Nanobody design review: a Chitinophagaceae Smr/MutS family protein

The target is an Smr/MutS family protein from a Chitinophagaceae bacterium, possibly a single domain of it: MGKIKIDLHDIYNNSRAIESVLQQAFNDAIAKKIKEIEIIPGKGSGQLKKKVQRFLQRPDIKKQYHRIENDAKNFGRLFVYFKF

The starting binder is a nanobody (VHH): QVQLQESGGGLVQAGGSLRLSCAASGSILSISDMGWYRQAPGKQRELVAHSTSDGSTKYADSVKGRFTISRDNAKNTVYLQMNSLKPEDTAVYYCNAEVPPTKYLIYEYWGQGTQVTVSS

Folding the sequences together gives this model.
Amino acid sequence: MGKIKIDLHDIYNNSRAIESVLQQAFNDAIAKKIKEIEIIPGKGSGQLKKKVQRFLQRPDIKKQYHRIENDAKNFGRLFVYFKF
Amino acid sequence: QVQLQESGGGLVQAGGSLRLSCAASGSILSISDMGWYRQAPGKQRELVAHSTSDGSTKYADSVKGRFTISRDNAKNTVYLQMNSLKPEDTAVYYCNAEVPPTKYLIYEYWGQGTQVTVSS
Repeated sequence: MGKIKIDLHDIYNNSRAIESVLQQAFNDAIAKKIKEIEIIPGKGSGQLKKKVQRFLQRPDIKKQYHRIENDAKNFGRLFVYFKF
Repeated sequence: QVQLQESGGGLVQAGGSLRLSCAASGSILSISDMGWYRQAPGKQRELVAHSTSDGSTKYADSVKGRFTISRDNAKNTVYLQMNSLKPEDTAVYYCNAEVPPTKYLIYEYWGQGTQVTVSS
């Protein structure tokens, strides 16, 4: 009964750090069979969201997850769901 | 993988006391924020008590002065001492752990719950 939460607000302007954290979370989710990742972007940052979406659209990443959801109540949060 | 197991629930008369325990399967307490939540039938799960890894605690207003969260890192166990129990405290009590291996990644775990029933 686990979930990974990712909080990127402190590194919003560092594309390499953002990619490294996202890759770590995906590797952990697959290795530990964790079905859900919650990505918490910083306030008001369209750049951060674009960087996260670019990562999620990589062909090697896209084939790893089942679906993506936006939280209508919490703007900017993304949820990634896996099937194992 | 971390597993949390609650124990210590049961039936108790109003005004009585119970101590709940939450045993973690790994040595995680020193780096984890730990919490107790409860859910009564037909209601949303609510925070009861929270303990940060650095020693800060927080309580729901409805339990302040009656409930105490504590931890024993050597035993990998978190406790909830519940005194002056009221029928309104009747609920399933859940243990929660937030384990941050880095400042950007938090792993969240829940126990299965233990029933507390307070009779009039």

The site combines a target strand, Gly2 to Asp7, the following loop with Asp10 and Ile11, and a helix face bearing Val21, Gln24, Ala25, Asp28 and Lys32, with Ile34 just beyond. The nanobody's CDR3 pairs with the strand through backbone hydrogen bonds. Numbering is sequential along each chain, and positions from 98 upward always belong to the binder. All structures and effects on binding here are computational predictions, not measurements.

The first step is Tyr107→Gly, and the variant is predicted to engage the target far less strongly than the starting design. Tyr107 lies against target Ile4, Asp28 and Ile34 and hydrogen bonds to Asp28. With glycine, no reliable bound arrangement emerges. Removing the ring probably empties the space between strand and helix and loosens the CDR3 backbone. The start remains the working design.

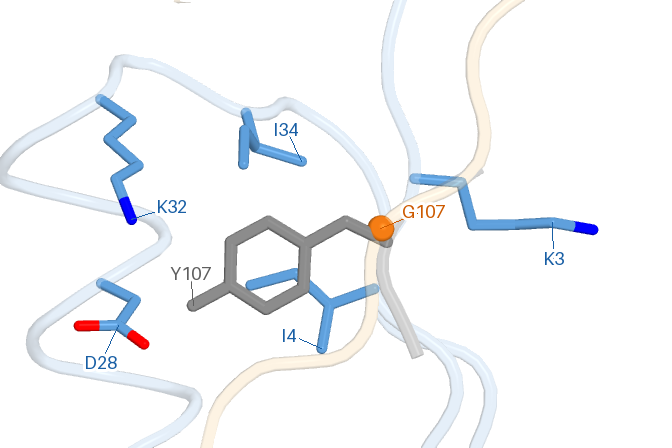
Tyr107→Gly laid onto the earlier pose, with the old side chain gray, the new residue orange and target Ile4, Asp28 and Ile34 blue. The close-ups each come from a single predicted structure, whose polar contacts are dashed; the text goes by what most predictions agree on, which may be fewer bonds.

With Leu105→Ile, Tyr107→Phe and Glu108→Asp, computed binding shows essentially no change, and the mutations are not kept. Ile105 holds the target helix but loses Ile6. Phe107 gives up the hydrogen bond to target Asp28 and adds contact with Lys32, while Asp108 loses the salt bridge to target Lys5. Gains and losses may be cancelling.

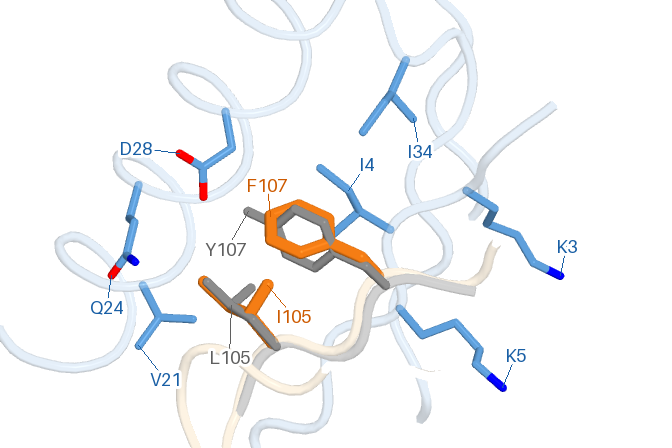
Tyr107→Phe and Leu105→Ile beside target Ile4, Val21, Gln24 and Asp28.

Given Thr102→Ile, Tyr104→Asn and Tyr107→Phe, predicted binding rises, and this becomes the working design. Ile102 grazes target Val21 and Gln24, where threonine had no lasting contact. Tyr104 rested on target Ile11 and Val21. Asn104 keeps Ile11 and the backbone pairing with Asp7, and adds hydrogen bonds to Asp10 and the Asp7 backbone, so a small amide seems to suit this polar corner. Phe107 sits against target Ile4, Asp28 and Lys32, and Leu105 shifts from target Ile6 and Val21 toward Ile4. No single mutation can take the credit.

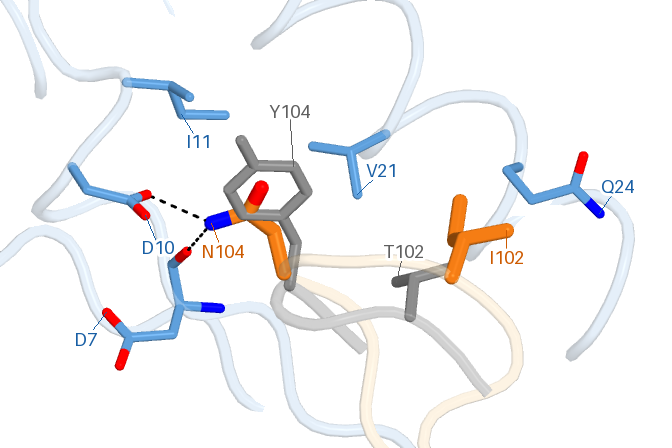
Tyr104→Asn and Thr102→Ile with target Asp7, Asp10, Ile11, Val21 and Gln24.

The Lys103→Arg, Ile106→Thr and Glu108→Gln variant shows far poorer modelled binding and is set aside. In the working design, Lys103 forms a salt bridge with target Asp10, Ile106 pairs with the backbone of target Lys5, and Glu108 meets that lysine's charge. The variant cannot be placed with confidence. Neutralizing Glu108 plausibly contributes, but the mutations' shares are unknown.

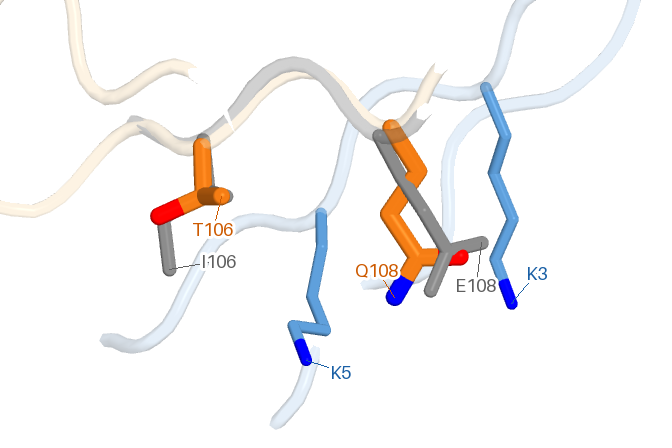
Glu108→Gln and Ile106→Thr near target Lys3 and Lys5.

After Glu108→Asp alone, predicted binding is worse than that of the working design. The backbone hydrogen bond to target Lys3 survives, but the packing against Lys3 and the salt bridge to Lys5 go. Aspartate has the same charge on a side chain one carbon shorter, which suggests that reach matters. Glu108 stays.

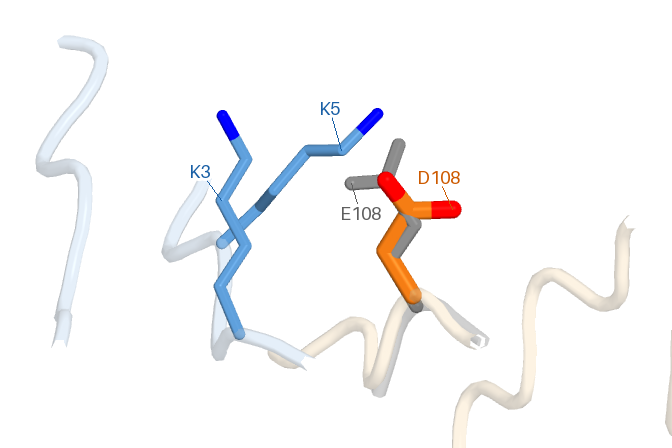
Glu108→Asp opposite target Lys3 and Lys5.

Modelling suggests that the binder also loses affinity upon Glu108→Gln, which is dropped. Glutamine is long enough to keep the packing against target Lys3 and Lys5, but it cannot form the salt bridge. A new backbone hydrogen bond from Trp110 to target Met1 does not make up the difference. Position 108 appears to need length and charge together.

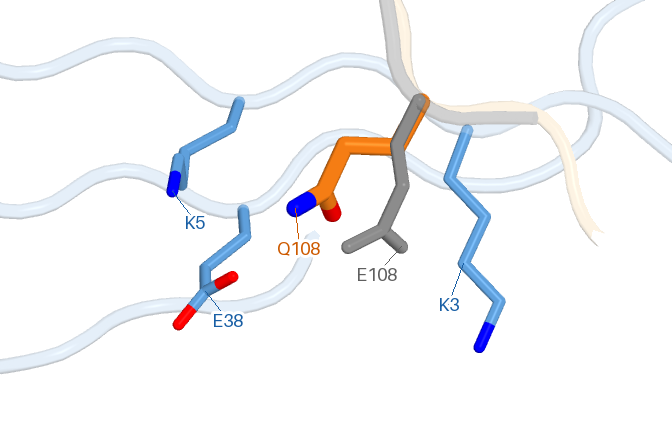
Glu108→Gln with target Lys3, Lys5 and Glu38.

The next step combines Ile28→Glu and Ser30→Pro in the binder's CDR1 with Leu105→Ile. This variant is predicted to engage the target more strongly and becomes the working design. Leu105 touched target Ile4 and Ala25, whereas Ile105 lies along the helix at Val21, Gln24 and Ala25. Binder Gln1 gains a hydrogen bond to the backbone of target Lys32, while Asn104 and Glu108 lose packing against target Ile11 and Lys3, respectively. Beta-branched isoleucine may favor the extended CDR3 backbone. Neither CDR1 position holds the target before or after, though an indirect contribution remains possible.

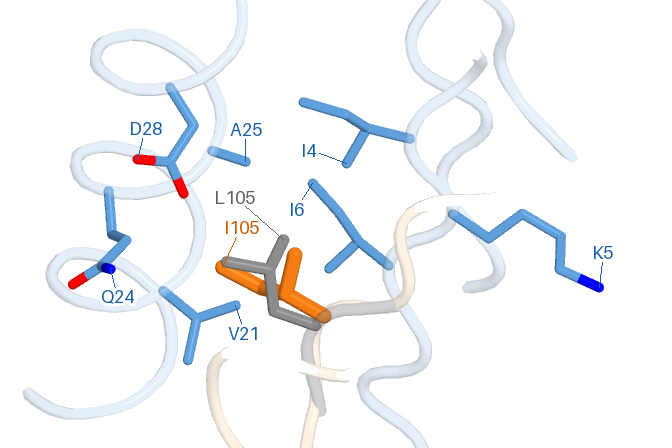
Leu105→Ile among target Ile4, Val21, Gln24 and Ala25.

For Pro100→Tyr, the computed change in binding is an increase, and Tyr100 joins the working design. Neither residue makes a persistent contact with the target, so the contacts do not explain the gain. Releasing proline's backbone restraint may let CDR3 settle more easily into its bound shape.

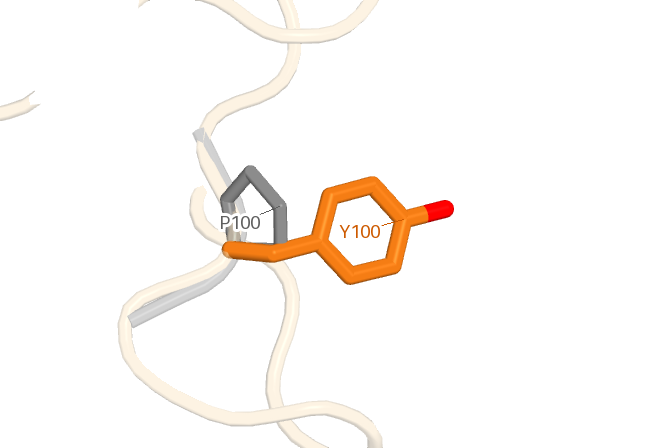
Pro100→Tyr, with no target residue close enough to be drawn.

With Glu108→Lys, predicted binding drops sharply, and glutamate is retained. The backbone still pairs with target Lys3, but a positive charge now sits beside target Lys5 in place of the salt bridge. Glu98 loses its own bridge to Lys5 as well. Repulsion would explain why reversing the charge looks costlier than removing it.

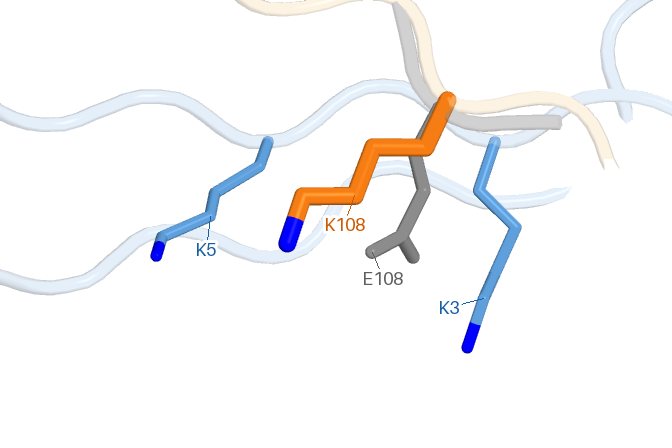
Glu108→Lys next to target Lys3 and Lys5.

The Ile102→Thr, Phe107→Leu and Tyr109→Phe variant shows poorer computed binding and is not carried forward. Thr102 loses isoleucine's contact with target Gln24, and Leu107 reaches target Ile4 and Lys32 but no longer Asp28. Phe109 covers target Gly2 as tyrosine did. Thinner packing against the helix is a likely cause, though it cannot be assigned to one position.

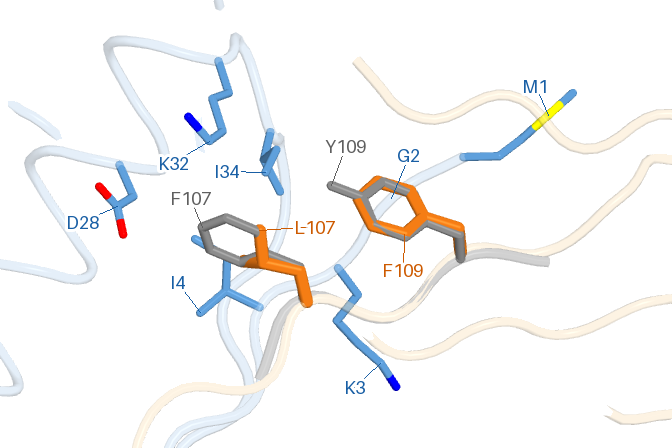
Phe107→Leu and Tyr109→Phe with target Gly2, Ile4, Asp28 and Lys32.

After Lys103→Ser, Ile106→Leu and Phe107→Trp, binding is expected to be worse than that of the working design, which stands. Ser103 forfeits the salt bridge to target Asp10. Leu106 preserves isoleucine's contacts, Trp107 adds a hydrogen bond to target Asp28, and Trp110 pairs with target Met1. Meanwhile, target Lys5 loses its bridge to Glu98 and its packing with Glu108. The lost charge pairs may outweigh the added hydrogen bonds.

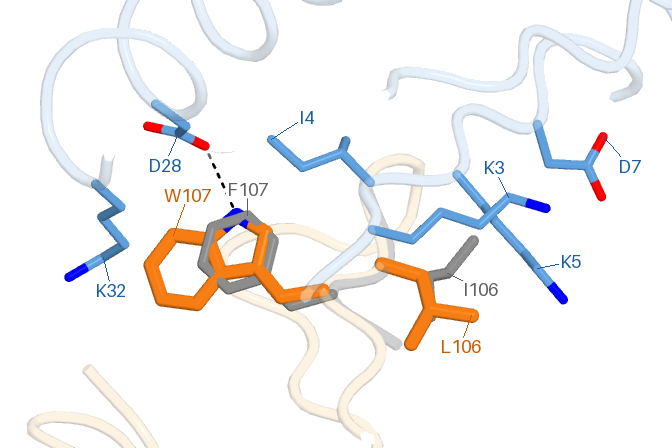
Phe107→Trp and Ile106→Leu near target Ile4, Lys5, Asp28 and Lys32.

Upon Lys103→Pro, Asn104→Tyr and Ile106→Thr, modelling suggests that the binder loses affinity, so none is kept. Pro103 has no hold on target Asp10. Tyr104 retains the backbone pairing with target Asp7 and rests on Ile11 and Val21, but lacks asparagine's additional hydrogen bonds. Thr106 keeps the contacts with target Lys5, and Trp110 again pairs with Met1. Releasing Asp10 at both 103 and 104 is a plausible explanation.

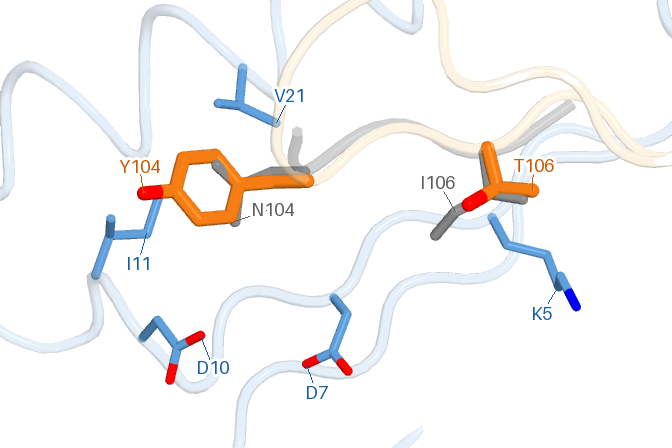
Asn104→Tyr and Ile106→Thr with target Lys5, Asp7, Asp10 and Ile11.

The Ile106→Lys, Phe107→Ser and Glu108→Asp variant is predicted to engage the target far less strongly and is discarded. Lys106 brings a like charge close to target Lys5, which loses its salt bridges to positions 98 and 108. Ser107 only brushes target Lys3 and Ile4, where phenylalanine spanned strand and helix. Backbone pairing persists and even extends to Trp110, suggesting that it is insufficient without suitable side chains.

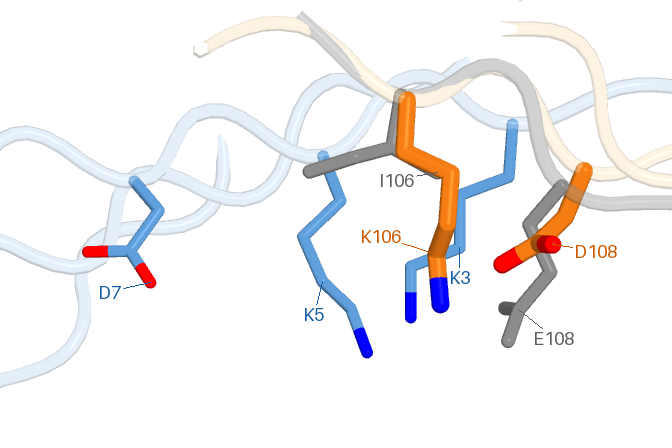
Ile106→Lys and Glu108→Asp beside target Lys3, Lys5 and Asp7.

Ile105→Trp brings a large decrease in computed binding, so isoleucine stays. Ile105 fits against target Val21, Gln24 and Ala25, whereas the tryptophan variant yields no dependable complex. Since both leucine and isoleucine are accommodated here, the indole is probably too bulky for the space beside the helix.

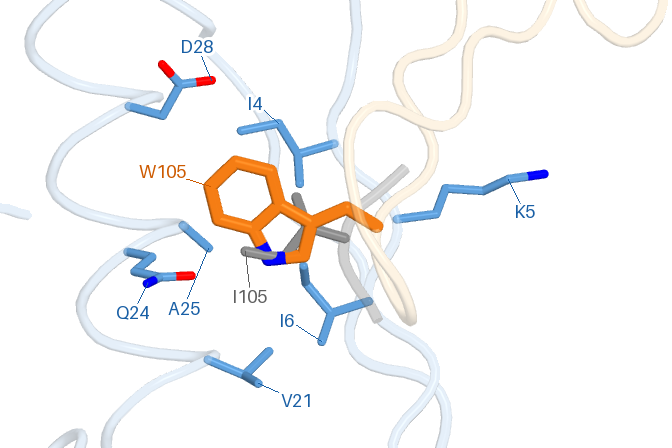
Ile105→Trp among target Ile4, Ile6, Val21, Gln24 and Ala25.

Given Ile102→Phe, Ile105→Asp and Ile106→Met, predicted binding falls steeply, and the working design is unchanged. The isoleucines contacted target Gln24, the helix face and Lys5, respectively, and the variant's placement is too uncertain to show what replaces those contacts. Putting a charge against target Val21 and Ala25 is a likely penalty, although the other mutations may add to it.

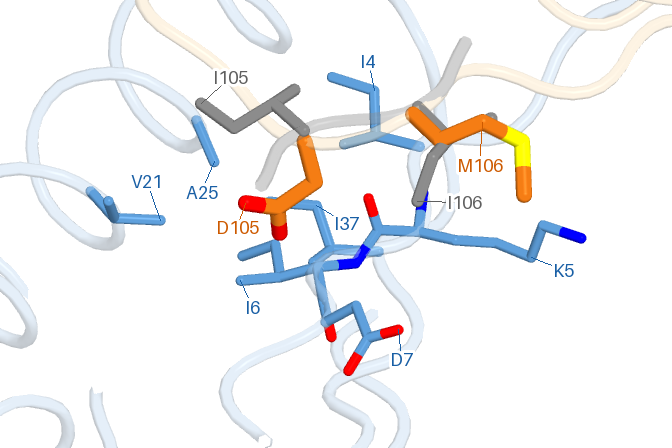
Ile105→Asp and Ile106→Met laid onto the earlier pose, with target Lys5, Ile6, Val21 and Ala25.

The Ile105→Leu, Phe107→Pro and Tyr109→Phe variant shows far poorer modelled binding and is not adopted. No convincing bound structure is found. Leu105 and Phe109 have each appeared in intact complexes, so suspicion falls on Pro107, though it is not tested alone. Proline removes the ring that meets target Ile4, Asp28 and Lys32, and could distort the paired backbone on either side.

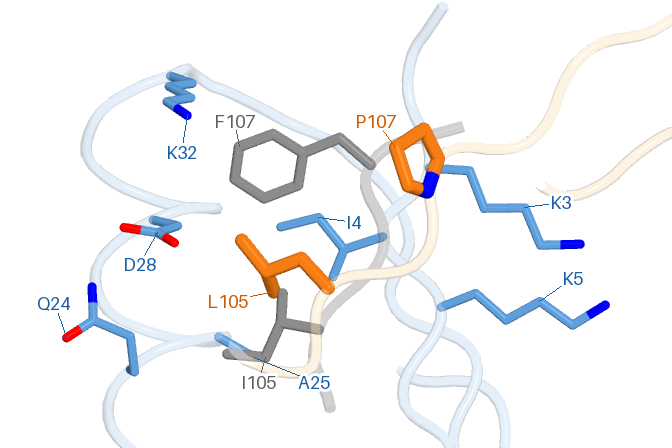
Ile105→Leu and Phe107→Pro near target Ile4, Ala25, Asp28 and Lys32.

The best design overall carries the binder mutations Ile28→Glu, Ser30→Pro, Pro100→Tyr, Thr102→Ile, Tyr104→Asn, Leu105→Ile and Tyr107→Phe. Its predicted binding is far better than that of the start, with moderate confidence in the modelled interface.

Its sequence is: QVQLQESGGGLVQAGGSLRLSCAASGSELPISDMGWYRQAPGKQRELVAHSTSDGSTKYADSVKGRFTISRDNAKNTVYLQMNSLKPEDTAVYYCNAEVYPIKNIIFEYWGQGTQVTVSS

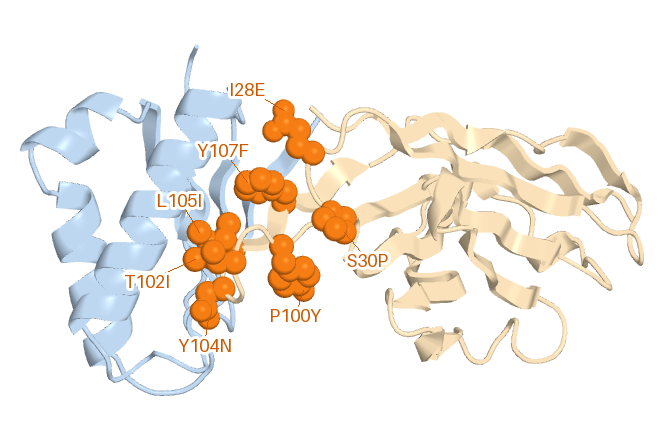
The whole final complex, with the target pale blue, the binder pale orange and the side chains that differ from the start as orange spheres.

The predictions favor an extended CDR3 whose backbone at 104, 106 and 108 pairs with target Asp7, Lys5 and Lys3. The clearest side-chain preference is glutamate at 108, which has the reach and charge to join Glu98 around target Lys5. From combined mutations, and so less certainly, they favor Lys103 and Asn104 facing target Asp10, a medium aliphatic residue at 105 against the helix, and an aromatic ring at 107 over target Ile4 and Asp28. Ile102, Ile106 and Tyr109 complete the packing, and tyrosine is preferred to proline at 100 despite having no lasting contact.

The predictions argue against shortening, neutralizing or reversing Glu108, against tryptophan at 105 and against glycine at 107. On the evidence of grouped mutations, they also discourage aspartate at 105, a positive charge at 106, serine or proline at 107, and giving up the polar contacts with target Asp10.